How does a binder grip a surface that is both greasy and acidic? This site on a bacterial acyl-CoA dehydrogenase/oxidase N-terminal domain-containing protein spreads hydrophobic side chains across helices and loops, with glutamates and an aspartate among them. Covering nonpolar surface generally helps binding, but taking water away from a carboxylate is costly unless something replaces it.

The target sequence: MQKLTEERRMIQEAARQFTMDRVLPIANKLDPEKGQIPRELIDEMAELGYFGILIPEEYGGLGLGAYEYCLVAEQLSRGWMSVGSLIARGNGLIGALKGLSPEKKADYLPRMARGECLGAFSLSEPPLSR

The starting binder, a 125-residue nanobody: EVQLVESGGGVVQPGRSLRLSCAASGFTLKYFGMHWVRQAPGKGLEWIGNIWFDGSTNYNPSLKSLVTISRDDSTNTLYLQMNSLRAEDTAIYYCARTYDLRLRDPSDLSYFNSWGKGTLVTVSS

Predicted starting complex, target first:
């Protein structure tokens, strides 16, 4: 049962348009040659908030939910599966960060929302204490 | 580097029309919510309207018949057309960007993550 509010329809359609305009043409060129996702495309995605869909607004995210994340991820993945997987790293680890102190959340979540933690997303810096 | 530079302000007579421009660099303008906001002397900020990625627009009801927002994707430029200018339209006009695709209370200035420096419009006889 699919119910789309006006806001969710706008989110889905914006992601679809970005995918058709930017992601798909790049994927058609680079994916068959094992090309990596270009830094320019990653930076555009970060500017659109796609790495912080589930991150609270107080940390620079969009403060949205899993439904909105799925709408965006579905569209991006239709253009290039690797791009869909990339935003899952930024958005899908928030649960793993739930045990962090407020101070550590204030340090890491804004950087994750800006796409600055993609290469080191294994959380190698913050140990889960206690 | 994200930049927004407004232009087209100046002194204009009441009843005339004026088009303001906002040149964007460092990002592709059409994928963001783009807004015009103004501040009259001694007053707070007043939201004028916006344009979404699909070209749809929303306007402050008090200004709706007087303004039109548009953009040119090929030049990465946002426009504000103002008609039938009045003395109370004297203000600094700003363009502003949000990545949030939800329409939220525009009086919450944290909604906008980039601003231009503004262009002054003076409506005077």
């Amino acid at each position: 049962m699919q119910k789309l509010t006006e806001e969710r329809r706008m989110i889905q359609e914006a992601a679809r348009q970005f995918t058709m305009d930017r992601v798909l043409p790049i994927a058609n060129k680079l994916d068959p040659e094992k090309g990596q996702i270009p830094r320019e495309l990653i930076d555009e995605m970060a500017e659109l908030g796609y790495f912080g869909i589930l991150i609270p607004e107080e940390y620079g995210g969009l403060g949205l939910g899993a439904y909105e994340y799925c709408l965006v991820a579905e569209q991006l993945s239709r253009g290039w599966m690797s791009v869909g997987s990339l935003i899952a790293r930024g958005n899908g680890l928030i649960g793993a960060l739930k045990g962090l102190s407020p101070e550590k959340k204030a340090d890491y979540l804004p950087r994750m929302a800006r796409g600055e933690c993609l290469g080191a997303f294994s959380l190698s810096e913050p140990p889960l204490s206690r | 580097e994200v930049q927004l530079v407004e232009s087209g302000g100046g002194v204009v007579q009441p009843g005339r029309s004026l088009r303001l421009s906002c040149a964007a660099s460092g990002f592709t303008l059409k994928y963001f919510g783009m807004h015009w906001v103004r501040q009259a002397p001694g007053k707070g900020l007043e939201w004028i309207g916006n344009i979404w990625f699909d070209g749809s627009t929303n306007y402050n009801p008090s200004l709706k018949s007087l303004v039109t927002i548009s953009r040119d994707d090929s030049t990465n430029t946002l426009y504000l057309q103002m008609n039938s200018l009045r003395a109370e339209d004297t203000a600094i006009y700003y363009c502003a960007r949000t990545y949030d695709l939800r329409l939220r209370d525009p009086s919450d200035l944290s909604y906008f993550n980039s601003w231009g420096k503004g262009t002054l419009v003076t409506v005077s006889s």

Every structure and outcome here is computed, and none comes from an experiment. Residues are numbered sequentially along each chain, not by an antibody scheme. Each variant makes one edit to the binder and is compared with the parent sequence, meaning the best design so far.

## Variant 1: L103I

Problem: L103, in the binder's CDR3, has no steady contact with the target. What does L103I, which moves the side-chain branch nearer the backbone, do?

Solution: Predicted affinity is about the same, and the parent sequence stays. I103 meets target M10 while binder L101 loses target I11, so the changes may cancel.

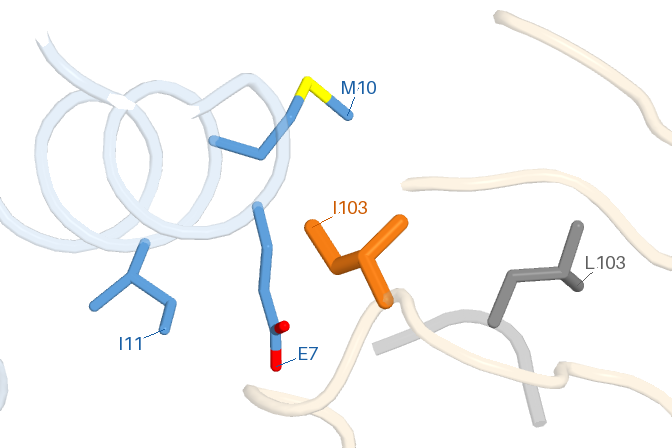
L103I beside target E7, M10 and I11, with the old side chain gray, the new one orange and target residues blue. Here and below, any dashes link polar atoms that lie close in one sampled model; the text goes by what most predictions agree on, which may be fewer bonds.

## Variant 2: Y31M

Problem: In CDR1, Y31 lies against target F18, D21 and R22 and hydrogen-bonds to D21. How does Y31M fare?

Solution: Predicted affinity falls, and the binder cannot be placed reliably. Methionine has neither ring nor hydroxyl, so it probably gives up both flat packing and the hydrogen bond.

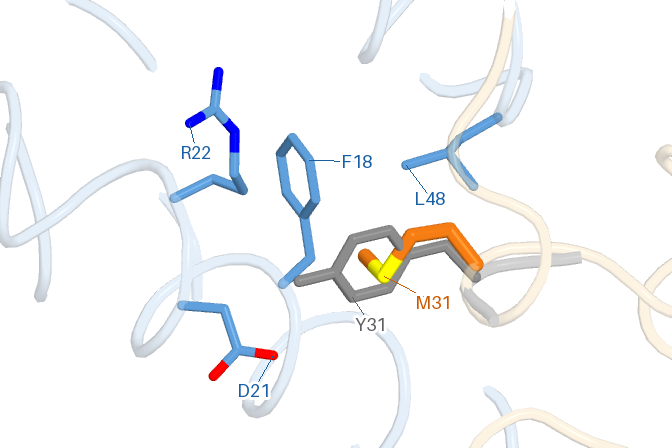
Y31M laid onto the parent's pose, with target F18, D21, R22 and L48.

## Variant 3: R102S

Problem: R102 in CDR3 forms a salt bridge with target E57. What follows from R102S?

Solution: The predicted effect is strongly negative, with no trustworthy pose. Serine removes the charge and most of the side chain, which likely leaves little to engage this target loop.

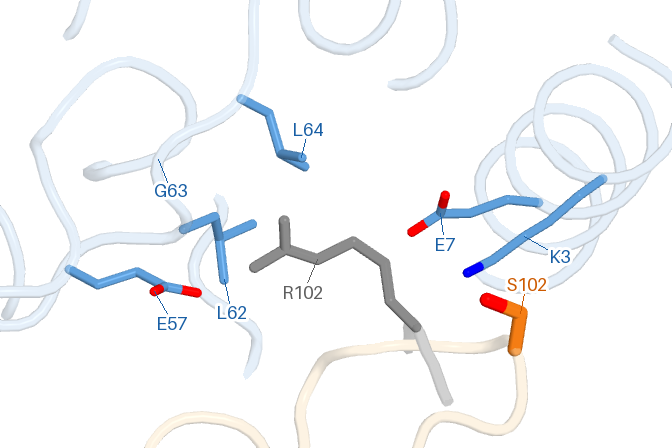
R102S with target K3, E7, E57, L62, G63 and L64.

## Variant 4: G33A

Problem: G33 in CDR1 makes no lasting target contact. Does the methyl group added by G33A matter?

Solution: The edit is computed to be unfavorable, and the binding geometry becomes uncertain. Contacts do not explain this, though the loop may need glycine's small size or backbone freedom.

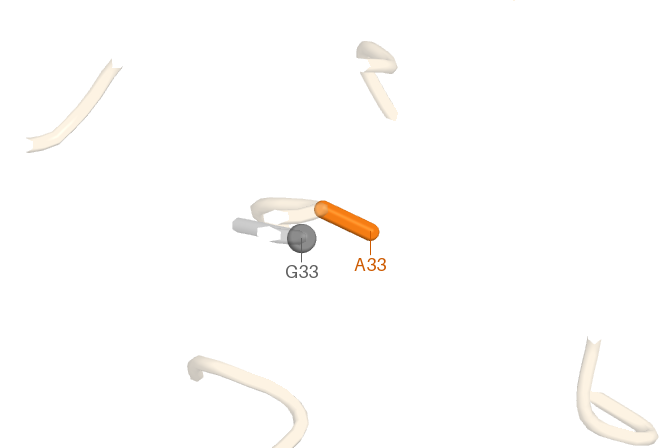
G33A, with no target residue close enough to draw.

## Variant 5: W52L

Problem: W52 in CDR2 rests on target M10. What happens when W52L trades one hydrophobic side chain for another?

Solution: The variant underperforms in silico and finds no convincing pose. Methionine often packs well against aromatic faces, and leucine probably cannot replace the broad indole.

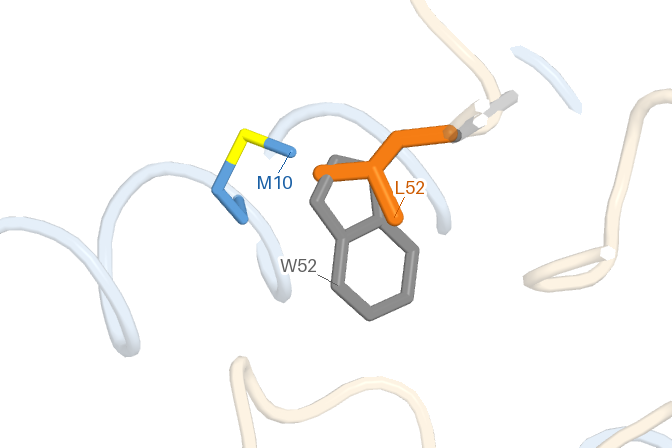
W52L next to target M10.

## Variant 6: F32R

Problem: F32 in CDR1 contacts target E47 and L48. How does F32R, a positive charge near that glutamate, affect the design?

Solution: Predicted affinity decreases. No dependable pose emerges, so there is no evidence of a new salt bridge. Lost ring packing against target L48 is a plausible cause.

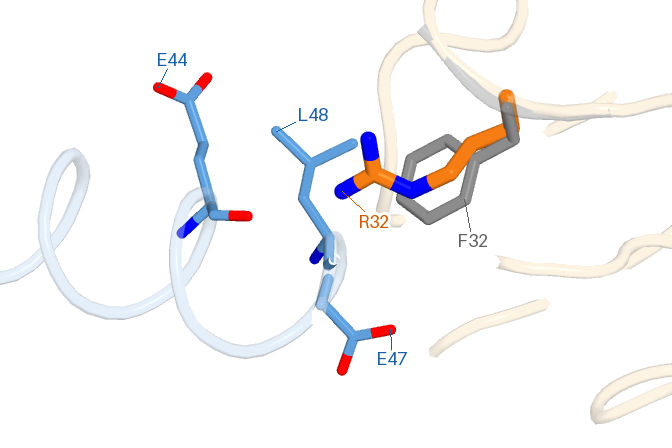
F32R laid onto the parent's pose, with target E44, E47 and L48.

## Variant 7: R102Y

Problem: R102Y replaces the binder arginine paired with target E57 by a large, neutral ring. Which way does the prediction move?

Solution: The predicted effect is negative, though milder than with serine, and the pose is unresolved. Tyrosine's bulk may partly offset the missing salt bridge.

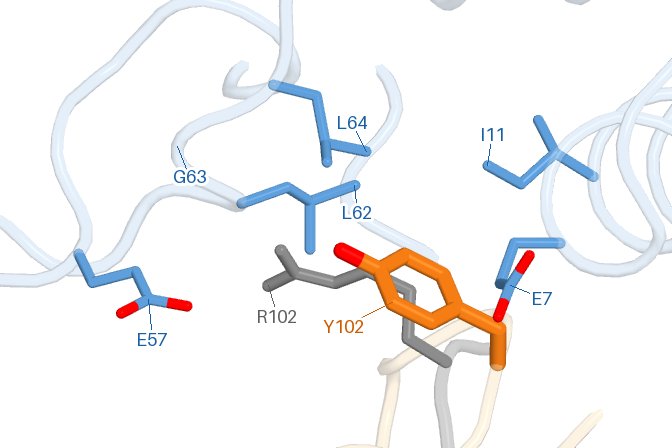
R102Y with target E7, I11, E57, L62, G63 and L64.

## Variant 8: F53R

Problem: F53 in CDR2 covers M10, E13 and A14 on a target helix. What does F53R do on this mixed patch?

Solution: Predicted affinity falls, leaving the binder's placement in doubt. Arginine could in principle pair with target E13, but it probably covers the nonpolar neighbors less well than a phenyl ring.

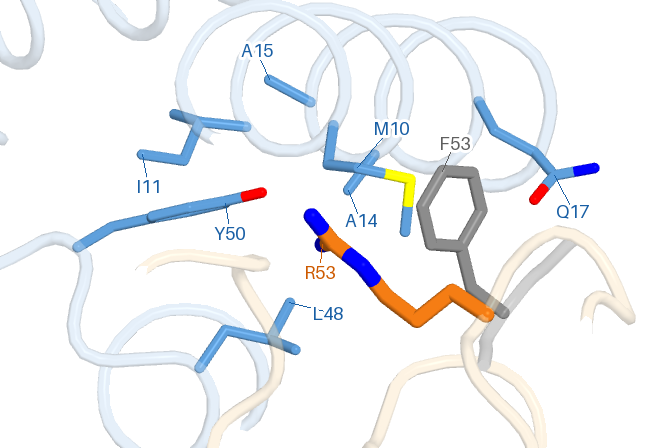
F53R laid onto the parent's pose, with target M10, I11, A14, A15, Q17, L48 and Y50.

## Variant 9: D100P

Problem: D100 in CDR3 sits near target E57, which is also negative. What comes of D100P, which removes the charge and restricts the backbone?

Solution: Predicted affinity rises sharply, and this variant becomes the parent sequence. P100 packs against target L48, while binder L101 gains target L64 and binder L103 gains target I11. Relief of repulsion, new nonpolar contact and a stiffer loop may all contribute, and this edit cannot separate them.

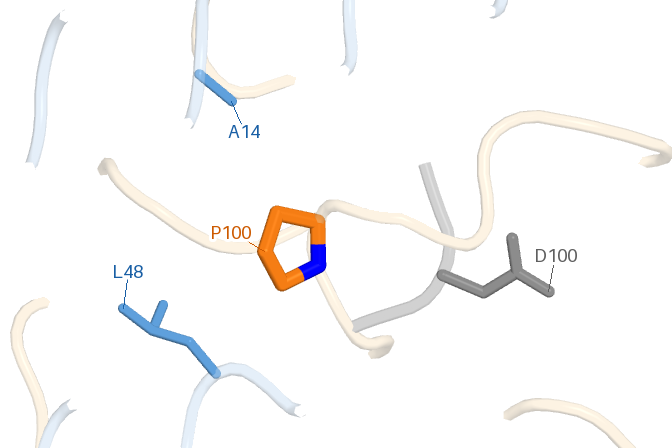
D100P with target A14 and L48, the old binder laid onto the new pose.

## Variant 10: L101H

Problem: With D100P carried forward, binder L101 nestles among target I11, Y50, I53, L62 and L64. How does L101H compare?

Solution: It is computed to be unfavorable. H101 keeps target I11, L62 and L64 but loses Y50 and I53. Nearby contacts shift both ways: binder Y99, for example, loses target E47 and G49, while binder P100 gains target A14. The polar imidazole seems a poorer match for this hydrophobic cluster.

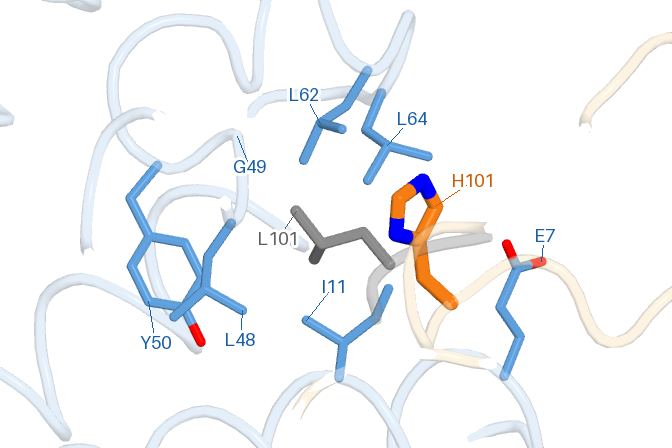
L101H with target E7, I11, L48, G49, Y50, L62 and L64.

## Variant 11: L103I alongside P100

Problem: Binder L103 now touches target E7, M10 and I11. What does L103I do in this setting?

Solution: Predicted affinity is again essentially unchanged, so leucine stays. I103 keeps target E7 and M10 but not I11, and binder L101 loses target L64. The position appears to tolerate either shape.

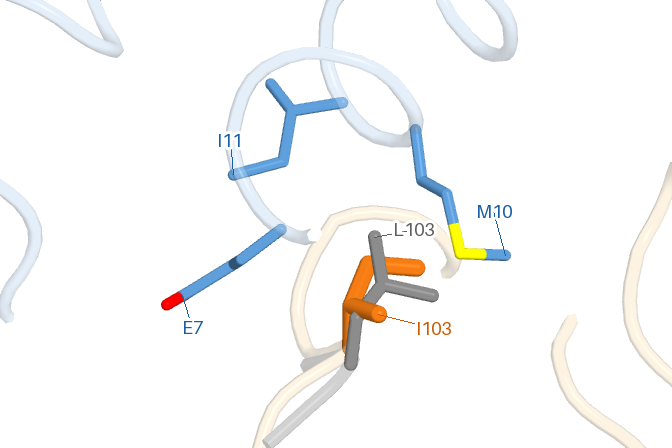
L103I with target E7, M10 and I11.

## Variant 12: R104F

Problem: R104 in CDR3, initially paired with target E57, only grazes target E7 in the present parent sequence. What is the effect of R104F?

Solution: Predicted affinity decreases steeply, even though F104 lies against target E7. Direct contacts do not account for so large a drop. Arginine may supply a longer-range attraction to this acidic site.

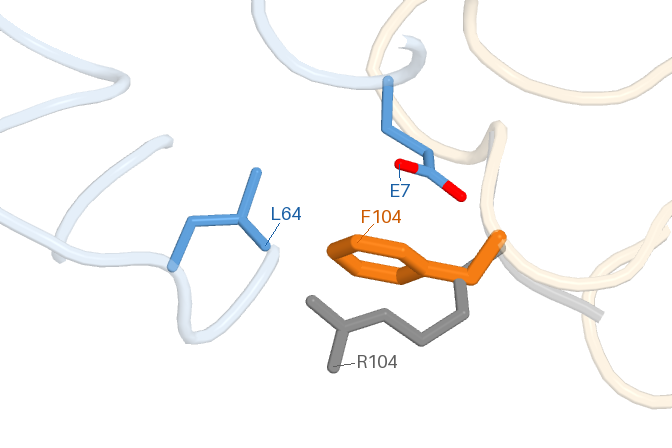
R104F with target E7 and L64.

## Variant 13: R104P

Problem: R104P puts proline in place of the same binder arginine, which brushes target E7. How does this part of CDR3 respond?

Solution: The variant underperforms badly in silico. P104 has no steady target contact, and binder Y99, R102 and L103 lose packing with target E47, L62 and I11, respectively. Lost charge could explain both results at this position, and proline may also distort the loop.

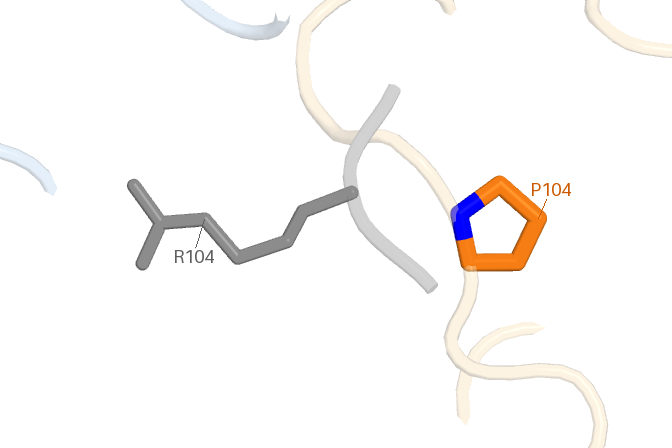
R104P, the old binder laid onto the new pose, with no target residue near enough to draw.

## Variant 14: R102L

Problem: Binder R102 now pairs with target E57, leans on target L62 and hydrogen-bonds to that leucine's backbone. What does R102L bring?

Solution: Predicted affinity increases, and R102L joins D100P in the parent sequence. L102 lies against target L62 and L64, and binder R104 settles onto target E7, although binder L101 loses target I11 and L64 and binder Y99 loses target E47.

Leucine probably fits the target's leucines well enough to repay the lost polar bonds, whereas serine may be too small and tyrosine poorly shaped. Those edits were made before D100P, however, so the background may also matter.

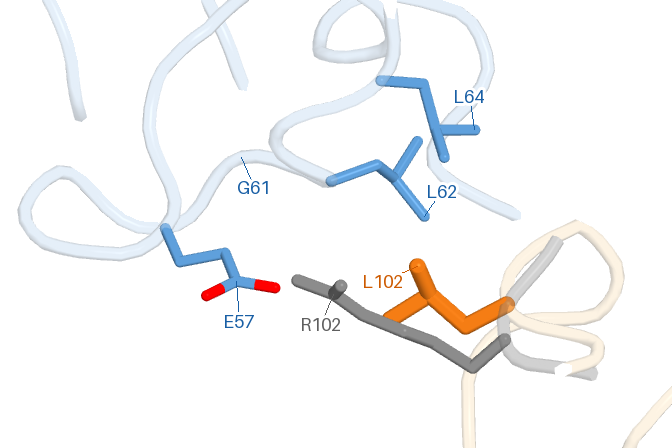
R102L with target E57, G61, L62 and L64.

## Variant 15: Y31V

Problem: Binder Y31 now contacts target Q17, F18 and D21, still hydrogen-bonding to D21. How does the compact side chain of Y31V serve here?

Solution: The predicted effect is strongly negative. The binder adopts a different pose, with V31 against target G60. Valine lacks tyrosine's reach and hydroxyl, which likely help to orient the nanobody.

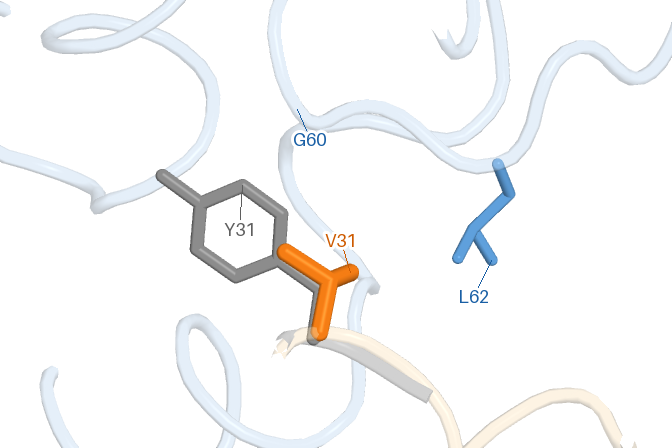
Y31V with target G60 and L62, the old binder laid onto the new pose.

## Variant 16: F32I

Problem: Binder F32 rests against target L48. What results from F32I, which is hydrophobic but not aromatic?

Solution: Predicted affinity falls sharply. I32 still touches target L48, and binder L101 loses target V72 while CDR3 gains contacts with target E7, I11 and E47. These shifts do not explain the size of the loss. Taken with F32R, the result suggests that the ring's shape matters.

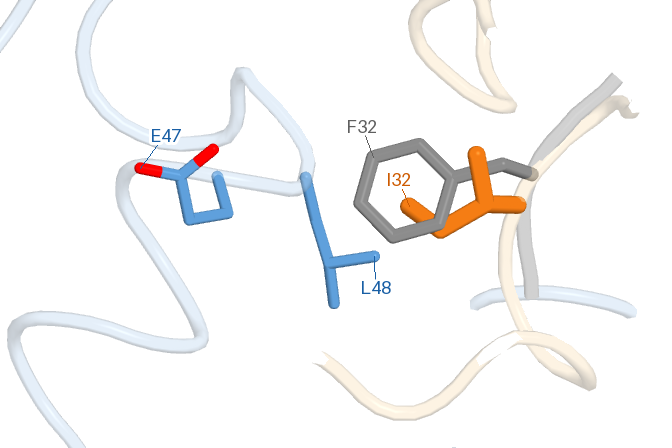
F32I with target E47 and L48.

## Variant 17: Y31P

Problem: Y31P exchanges the binder tyrosine that meets target Q17, F18 and D21 for proline. What does constraining CDR1 this way do?

Solution: The edit is computed to be highly unfavorable. The pose changes, and P31 only skims target E47 and G60. As with methionine and valine, losing the ring and its hydrogen bond is the likely cause, perhaps compounded by backbone strain.

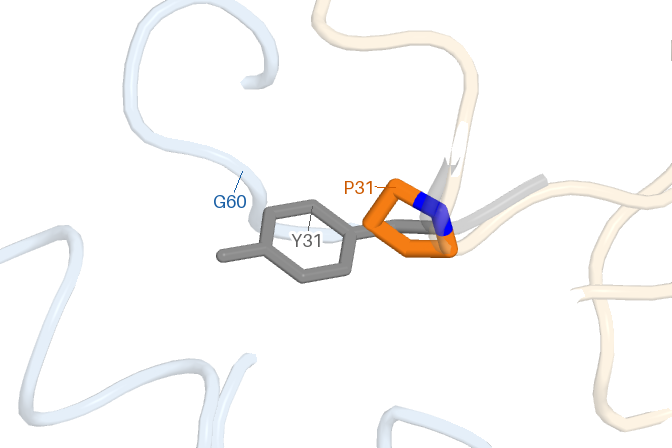
Y31P with target G60, the old binder laid onto the new pose.

## What the predictions favor

The best design carries D100P and R102L. It far outperforms the starting nanobody in silico, and its interface is predicted with confidence.

Its sequence: EVQLVESGGGVVQPGRSLRLSCAASGFTLKYFGMHWVRQAPGKGLEWIGNIWFDGSTNYNPSLKSLVTISRDDSTNTLYLQMNSLRAEDTAIYYCARTYPLLLRDPSDLSYFNSWGKGTLVTVSS

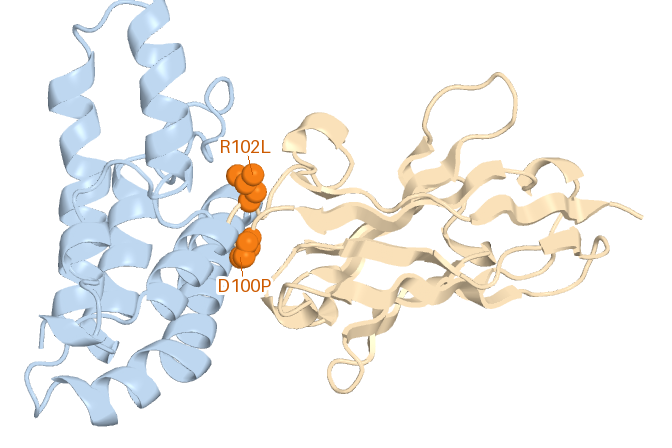
The whole final complex, with the target pale blue, the binder pale orange and the side chains changed by D100P and R102L as orange spheres.

The predictions favor a largely nonpolar stretch in CDR3. Binder Y99 and P100 cover target L48, with proline much preferred to the aspartate that sits near target E57 at the start. Binder L101 fits among target Y50, I53, L62 and V72, where histidine does worse, and binder L102 covers target L62 and L64. Binder position 103 accepts leucine or isoleucine against target M10.

They also favor aromatic rings in CDR1 and CDR2: Y31 against target F18 with a hydrogen bond to target D21, F32 on target L48, and W52 and F53 around target M10. Positive side chains complete the modelled interface, as binder K30, R97 and R104 pair with target D21, E47 and E7, respectively, though only R104 among these is tested by an edit.

The predictions argue against swapping those rings for aliphatic or charged side chains, enlarging binder G33 or replacing binder R104 with a neutral residue. Giving up a salt bridge is favored only at binder position 102, where, with P100 in place, leucine finds a matching hydrophobic patch on the target.